The target is LolA from Arcobacteraceae, a carrier protein that ferries lipoproteins to the outer membrane. Its binding site consists mostly of strands, with some helical stretches, and mixes hydrophobic and charged side chains.

Target sequence: MFKVLFLFLFSTLFLFSNEIEFKEEKYISALNASVYRNGILNINNDFIKVAYPQQNKSFTFTKENIIEKDGKKENIITYEDNLDLTIFSKVIESIYTNKIENIKEYFQIKKSDGYTTLIPSEYVANVIKRIEYKKIDSKLKFLKIYFTNDDWINIVQTN

Starting antibody Fv: VH: EVQLVQSGAEVKKPGESLKISCKGSGYTFTKYHIGWVRQMPGKGLEWMGIINSDNSSTRYSPSFQGQVTISADKSITTAYLQWSSLKASDTAMYYCARLNLGGGYVGLDLWGQGTLVTVSS VL: DIVMTQTPLSSPVTLGQPASISCRSSQSVNLLLYPAWLSWLQQRPGQPPRLLIYEASYRLSGVPDRFSGSGAGTDFTLKISRVEAEDVGVYYCMQTLSAPPTFGGGTKVEIK

This is the structural model for those sequences.
Amino acid sequence: MFKVLFLFLFSTLFLFSNEIEFKEEKYISALNASVYRNGILNINNDFIKVAYPQQNKSFTFTKENIIEKDGKKENIITYEDNLDLTIFSKVIESIYTNKIENIKEYFQIKKSDGYTTLIPSEYVANVIKRIEYKKIDSKLKFLKIYFTNDDWINIVQTN
Amino acid sequence: EVQLVQSGAEVKKPGESLKISCKGSGYTFTKYHIGWVRQMPGKGLEWMGIINSDNSSTRYSPSFQGQVTISADKSITTAYLQWSSLKASDTAMYYCARLNLGGGYVGLDLWGQGTLVTVSS
Amino acid sequence: DIVMTQTPLSSPVTLGQPASISCRSSQSVNLLLYPAWLSWLQQRPGQPPRLLIYEASYRLSGVPDRFSGSGAGTDFTLKISRVEAEDVGVYYCMQTLSAPPTFGGGTKVEIK
């Protein structure tokens, strides 16, 4: 009796200790319009998980591949076929773990006026115009990704 | 009863002005954008531009920039497409369409019935 | 501008048989964690266009489940599992990733 209750309580407590909540705005330049999502980021040594509960969708970036869940459907996405997702995961990891070396292959790093700008190499510059981010007290004040098609994504941590 | 109702067919001469309308009803007009699409006789669809129905901010396709004016009057839930000087090449069917931005998807989920514009001497 | 190429131009189909419509973009219409910014529209004879599929594969509410969309990157497909008489019309793909939005040239589905 007590062992089952202890395991349940312990498991529940562990799940809530590492959740980063965020709001996301995606500007669609072709339509001059924005869409908004609320998300949850879990990051540890084993994976990065980005979840959008209201859309019943998530992406789990493991060391080997990316697991996309869309409702009850599950898809496996490879890093080697998806450079944009590979770079995205490295940027997220770098921002939250302070492992700058993981992104120097893809970006020139500039710091100005209390925020960091990532300027892509020629390799990445076909898709990404630049990335700007700022952290205050270990919280992401903003992460803004500007794309070559004049779209942008803006992410703000809320907890 | 959610619908977009467009003004009736027009027969015009080159050089005349024209303003056609697209009235939204059965939904909150200011929560959506209105796009305009041209279909020339026997041809496919062409994007003309879009307006935010709340603040009247517009975005035109480059080939229509300066050729038409898109506007809206949110007090009567109506969008407009306007020419200052029509050309024979403006002869086409013109559709308005509502852009959904809420509920987690982007799409033109509601279309008007179309306004046929005929420009001939 | 992104060019959207549809094939076939015309698809005559026996009632109850499947139809498959291809749309190819001149460059990728995917971006990061988002599905492709690709829609499928139906235009029945004498009617305005109607949204069927958004974001490559999501069926709009009220659209019959015989319609399905698939694809990513540059290659997209609309399938009708069993064509009905009401499915006669022209089908268009549309991209909204890059300004200006562009449509495919259309595919006419008709009963033979």
């Amino acid at each position: 009796m007590f062992k089952v209750l202890f395991l349940f309580l312990f498991s529940t407590l562990f799940l809530f200790s590492n959740e980063i909540e965020f709001k996301e705005e995606k500007y669609i330049s072709a339509l001059n319009a924005s869409v908004y999502r609320n998300g949850i980021l879990n990051i540890n040594n084993d994976f990065i998980k980005v979840a959008y509960p209201q859309q019943n969708k998530s992406f789990t970036f493991t060391k080997e591949n990316i697991i996309e869940k869309d409702g009850k459907k599950e898809n496996i996405i490879t890093y080697e076929d998806n450079l944009d997702l590979t770079i995205f995961s490295k940027v997220i990891e770098s921002i939250y773990t302070n492992k700058i070396e993981n992104i120097k292959e893809y970006f020139q790093i500039k710091k100005s006026d209390g925020y960091t700008t990532l300027i892509p190499s020629e390799y990445v510059a076909n898709v990404i115009k630049r990335i700007e981010y700022k952290k205050i007290d270990s919280k992401l004040k903003f992460l803004k990704i500007y794309f070559t098609n004049d779209d942008w994504i803006n992410i703000v941590q809320t907890n | 009863e959610v619908q977009l109702v467009q003004s009736g067919a027009e027969v015009k001469k080159p050089g005349e002005s024209l303003k056609i309308s697209c009235k939204g009803s059965g939904y909150t007009f200011t929560k959506y954008h209105i796009g305009w699409v041209r279909q020339m006789p026997g041809k496919g669809l062409e994007w003309m531009g879009i307006i935010n129905s709340d603040n009247s901010s517009t975005r035109y396709s480059p080939s229509f920039q300066g050729q038409v004016t898109i506007s809206a009057d949110k007090s009567i839930t109506t969008a407009y497409l306007q020419w200052s000087s029509l050309k024979a090449s403006d002869t086409a069917m013109y559709y308005c369409a509502r852009l959904n931005l809420g509920g987690g998807y982007v799409g033109l989920d509601l279309w008007g019935q179309g306004t046929l514009v005929t420009v001939s001497s | 501008d992104i060019v959207m190429t549809q094939t076939p131009l015309s698809s005559p189909v026996t009632l109850g048989q499947p139809a498959s419509i291809s749309c190819r973009s001149s460059q990728s219409v995917n971006l990061l964690l988002y599905p492709a910014w690709l829609s499928w529209l139906q235009q029945r004879p004498g009617q305005p266009p109607r949204l069927l599929i958004y974001e490559a594969s999501y069926r709009l509410s009220g659209v019959p489940d015989r319609f399905s969309g698939s694809g990513a990157g540059t290659d997209f497909t609309l399938k009708i599992s069993r064509v009905e008489a009401e499915d006669v019309g022209v089908y268009y793909c549309m991209q909204t990733l890059s300004a200006p939005p562009t449509f495919g040239g259309g595919t006419k589905v008709e009963i033979k």

All structures and binding effects here, however believable, are computed rather than measured. Each design modifies the template, the best design so far. Antibody residues are marked VH or VL, unmarked residues are LolA's, and numbering runs sequentially along each chain.

## Design 1: Glutamine in CDR-L1

What does VL L31Q do?

Prediction: It greatly strengthens binding and becomes the template. Leucine rests against Phe147; glutamine keeps that contact and adds hydrogen bonds to Lys26 and Asn149, while VL Leu32 and VL Leu33 gain contacts too. An amide apparently suits this polar rim.

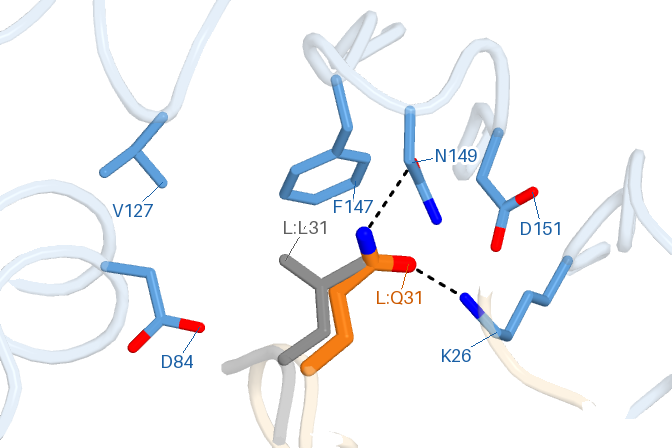
VL L31Q is shown with the old side chain gray, the new one orange, and target residues including Lys26, Phe147 and Asn149 blue. Each close-up shows one of several predicted models, with close polar atoms joined by dashes; some don't hold up in repeat predictions, and the text doesn't count them.

## Design 2: Glycine in CDR-L3

Does VL S98G matter?

Prediction: It is tolerated, leaving the template unchanged. Serine only grazes Ala30 and Asn149, and glycine still brushes Ala30, so there is probably little to lose.

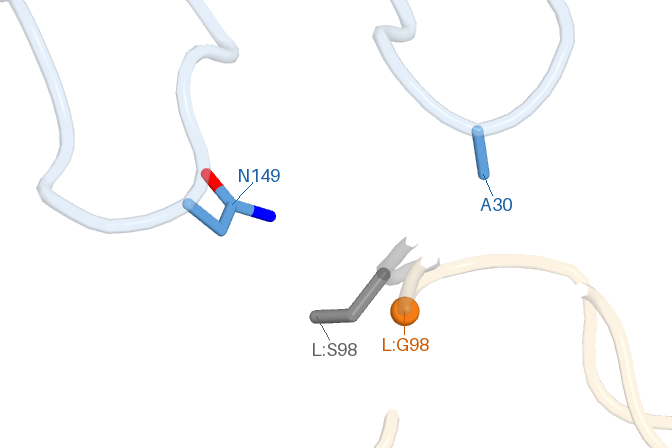
VL S98G appears beside Ala30 and Asn149.

## Design 3: Two polar side chains

What about VL N30Q with VL L97H?

Prediction: The pair stabilizes the complex and is carried forward. Histidine retains leucine's backbone hydrogen bond to Asn149 and adds one through its side chain. VL position 30 goes from no steady contact to skimming Asp84. The new bond is the likelier cause, though neither replacement is tested alone.

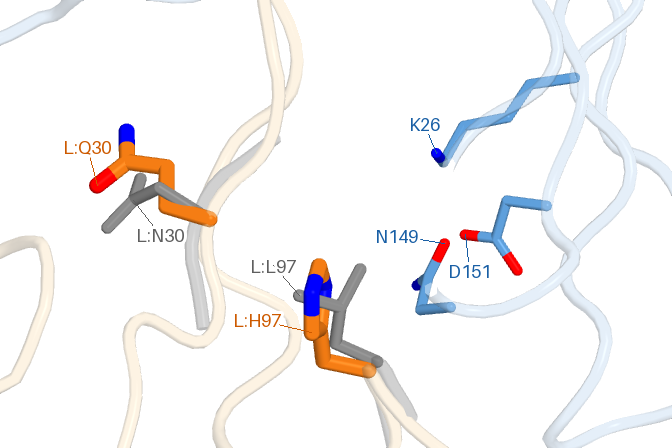
VL L97H and N30Q appear with Lys26, Asn149 and Asp151.

## Design 4: Lysine and isoleucine

How do VH R59K and V106I fare?

Prediction: Binding is essentially unchanged, and neither is kept. Lysine preserves arginine's hydrogen bonding to Ser29 but not to Tyr27 or Asn32. Isoleucine firms up valine's faint contact with Val35, perhaps compensating.

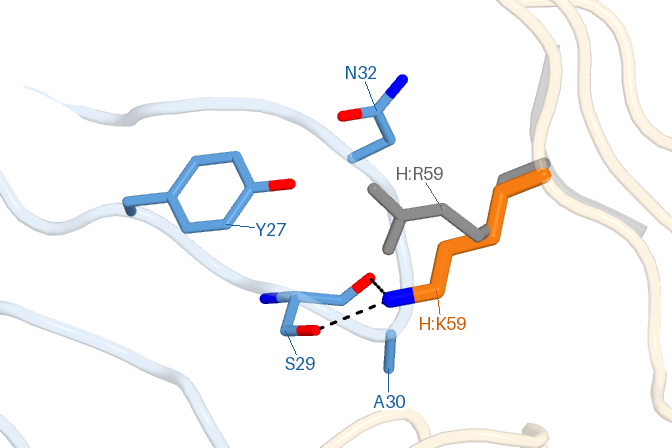
VH R59K is drawn with Tyr27, Ser29 and Asn32.

## Design 5: Two aromatic rings

What follows from VH I50Y with VL P35W?

Prediction: They strongly destabilize the complex. Tyrosine meets Leu31 as isoleucine does, while tryptophan trades proline's glancing contact with Lys57 for Val35 and Arg37. However, VH contacts with Tyr27, Asn32 and Ala33 are lost, suggesting that the bulk shifts the antibody.

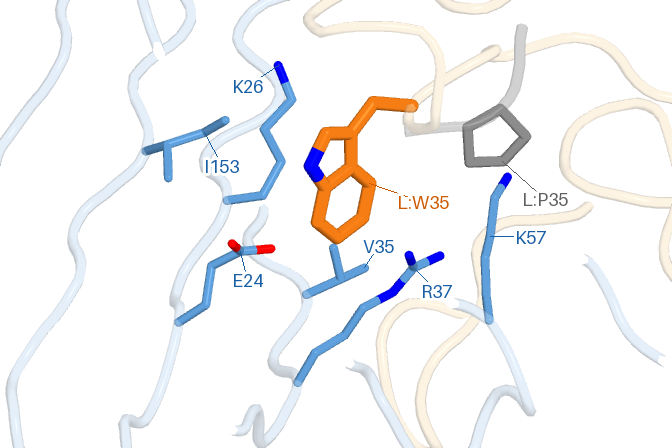
VL P35W appears with Val35, Arg37 and Lys57.

## Design 6: Aspartate and threonine

Do VH S57D and V106T change anything?

Prediction: Both are tolerated, though not adopted. Aspartate hydrogen-bonds to Asn32 just as serine does, and threonine, like valine, only brushes Leu31 and Val35. VH Arg59 loses its bond to the Ser29 backbone without evident cost.

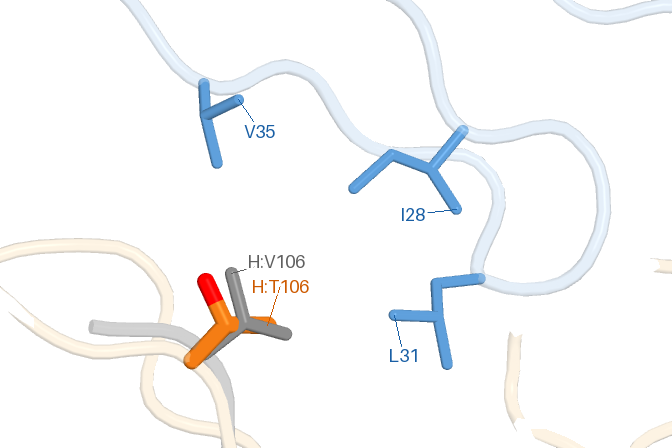
VH V106T is shown near Ile28, Leu31 and Val35.

## Design 7: Two glutamines

How do VL Y34Q and S98Q compare?

Prediction: The design matches the template in silico without replacing it. The first glutamine loses tyrosine's packing against Glu24 and Arg37 but keeps the Glu24 hydrogen bond, which may matter more. The second stays as peripheral as serine.

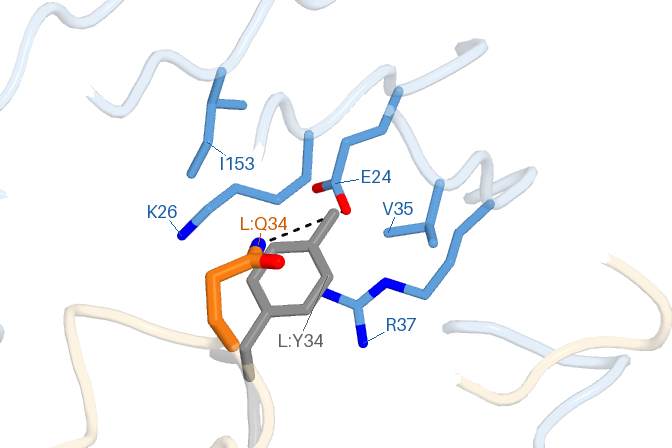
VL Y34Q appears among Glu24, Lys26, Arg37 and Ile153.

## Design 8: Tryptophan to leucine

What happens with VL W37L?

Prediction: The effect on binding is neutral, so the template stands. Tryptophan lies against Lys26 and Ile28, leucine against Ile28 alone. A smaller hydrophobic group seems sufficient.

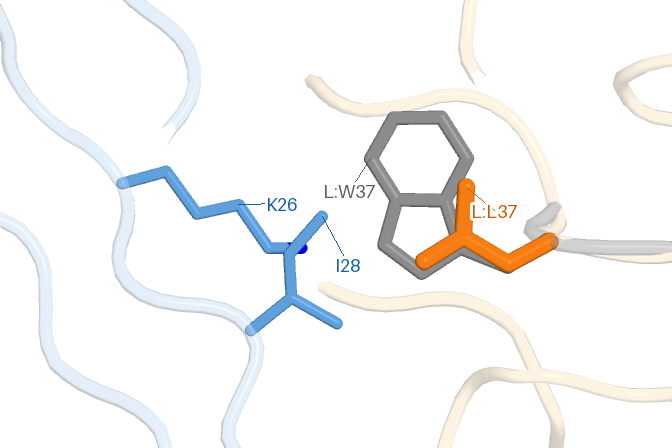
VL W37L is drawn beside Lys26 and Ile28.

## Design 9: Trading places

What if VL L32Y accompanies VL Y34L?

Prediction: Binding weakens. At VL position 32, tyrosine gives up leucine's contacts with Phe88, Phe147 and Ile153 and reaches Ile77 and Asn82. VL Leu34 cannot supply the side-chain hydrogen bond to Glu24, and VL Gln31 loses its bond to Lys26. Either replacement could be responsible.

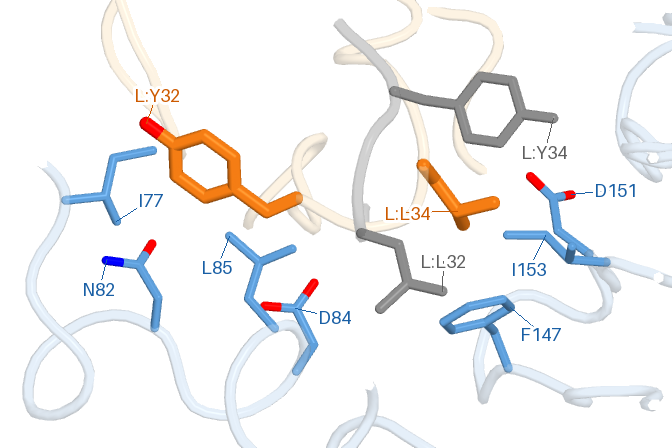
VL L32Y and Y34L appear with Ile77, Asn82, Phe147 and Ile153.

## Design 10: Leucine in CDR-L3

Does VL T96L make a difference?

Prediction: It is tolerated but not retained. Either side chain nestles against the target's Leu31, and a new hydrogen bond from VL Ser98 to Asn149 brings no clear benefit.

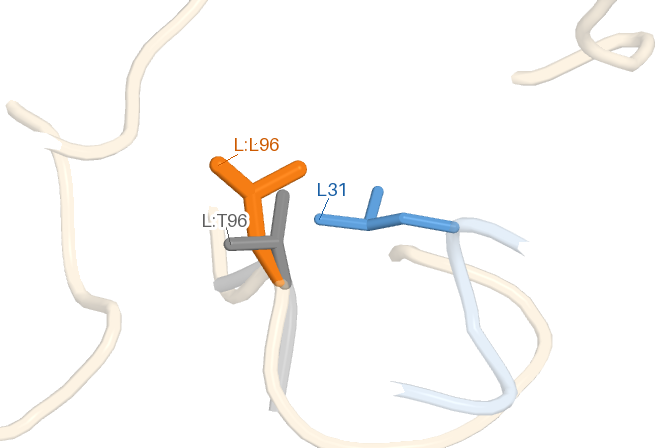
VL T96L is shown with the target's Leu31.

## Design 11: Replacing two tyrosines

What comes of VL Y34K plus Y58W?

Prediction: The combination is severely damaging. Lysine abandons tyrosine's bond to Glu24 for a salt bridge with Asp151, and VL Gln31 again loses Lys26. Tryptophan still touches Asp70 but lacks tyrosine's hydrogen bonds to it and Lys57. These losses plausibly outweigh the salt bridge.

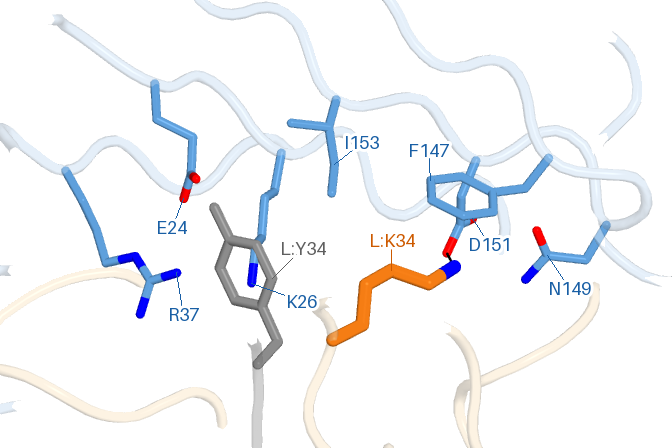
VL Y34K appears with Glu24, Lys26 and Asp151.

## Design 12: CDR-H1 and CDR-L1

How does VH H33V do alongside VL P35W?

Prediction: The design underperforms in silico by a wide margin. Valine loosens histidine's contact with Ala33. Tryptophan finds no steady partner, whereas proline grazes Lys57, and VL Leu33 loses Val50, Tyr52 and Phe61. Both designs with VL P35W suffer, so proline may shape this loop, although that replacement is never isolated.

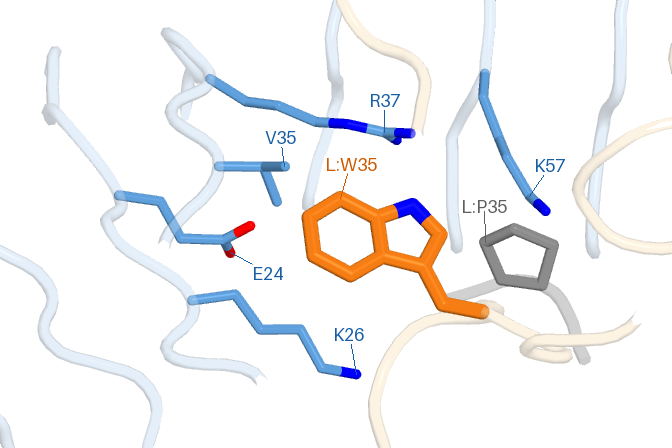
VL P35W is drawn with Glu24, Arg37 and Lys57.

## Design 13: Arginine and leucine

What about VH G107R with VL W37L?

Prediction: The pair is advantageous and becomes the template. Like glycine, arginine makes no steady target contact, and leucine again keeps only Ile28. Nearby, VH Gly103 and VH Tyr105 engage Gln55, and VL Tyr34 gains a hydrogen bond to Arg37. Since VL W37L alone is neutral, arginine probably drives the gain, perhaps by reshaping CDR-H3.

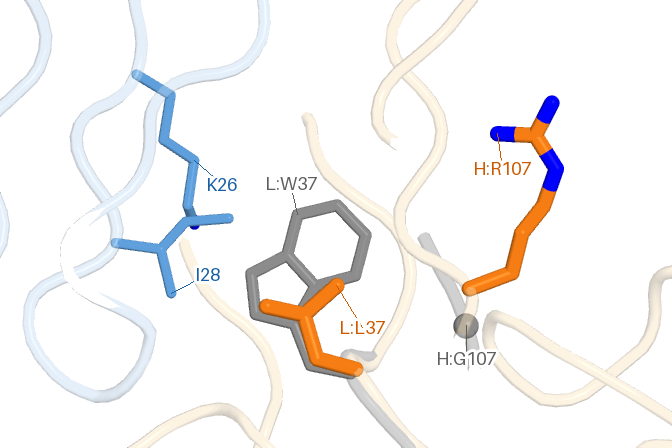
VL W37L and VH G107R appear with Lys26 and Ile28.

## Design 14: Neighboring rings

Where do VL L33H and Y34W lead?

Prediction: Stability is about the same, and the template stays. Histidine sheds leucine's contacts with Val50, Phe61 and Leu85 but hydrogen-bonds to Glu24 and Tyr52. Tryptophan preserves tyrosine's Glu24 bond. Polar gains may balance the lost packing.

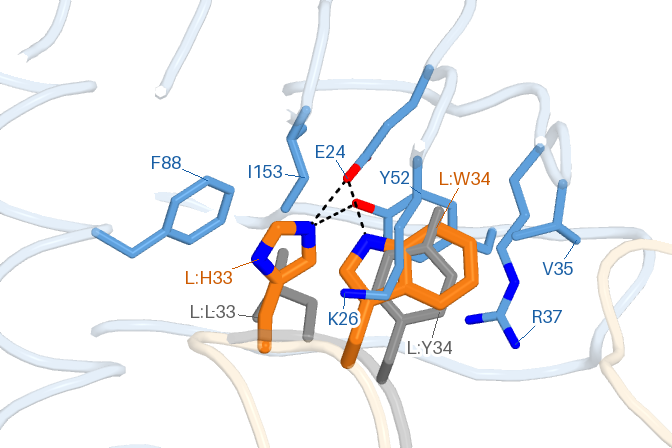
VL L33H and Y34W are shown with Glu24, Tyr52 and Phe88.

## Design 15: Larger CDR-L3 side chains

What do VL A99V and P101W bring?

Prediction: Together they weaken binding. Both positions still contact Ala30, but VH Ser57 and VH Arg59 lose hydrogen bonds to Asn32, Tyr27 and Ser29 as other VH bonds form. The added volume may displace VH.

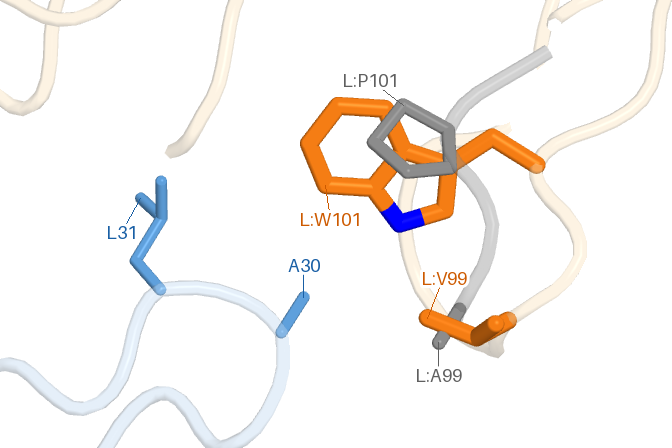
VL P101W and A99V appear beside the target's Ala30 and Leu31.

## What LolA wants from a binder

Design 13 is the overall best and far outperforms the start in silico. It carries VL N30Q, L31Q, W37L and L97H, plus VH G107R.

Final sequence: VH: EVQLVQSGAEVKKPGESLKISCKGSGYTFTKYHIGWVRQMPGKGLEWMGIINSDNSSTRYSPSFQGQVTISADKSITTAYLQWSSLKASDTAMYYCARLNLGGGYVRLDLWGQGTLVTVSS VL: DIVMTQTPLSSPVTLGQPASISCRSSQSVQQLLYPALLSWLQQRPGQPPRLLIYEASYRLSGVPDRFSGSGAGTDFTLKISRVEAEDVGVYYCMQTHSAPPTFGGGTKVEIK

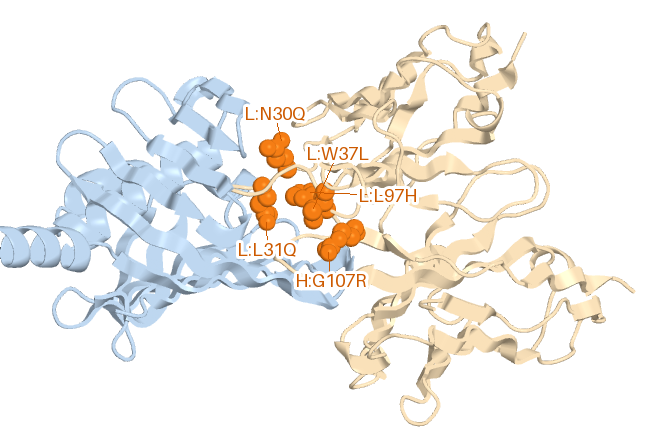
The final complex shows LolA in pale blue and the antibody in pale orange, with changed side chains as orange spheres.

The predictions favor a CDR-L1 that pairs hydrophobic packing with hydrogen bonds. VL Leu32 and VL Leu33 cover the patch around Phe88, though histidine can serve at the latter. VL Gln31 bridges Lys26 and Asn149, and VL position 34 appears to need a hydrogen-bond donor that reaches Glu24.

Elsewhere, they favor VL His97 at Asn149, VL Tyr58 at Asp70, polar VH residues 57 and 59 at Asn32 and Ser29, and VH Arg107, apparently acting indirectly. Judging from paired replacements, they disfavor added bulk at VH 50 and VL 32, 35, 99 and 101, valine at VH 33, and losing the hydrogen bonds to Glu24 and Asp70.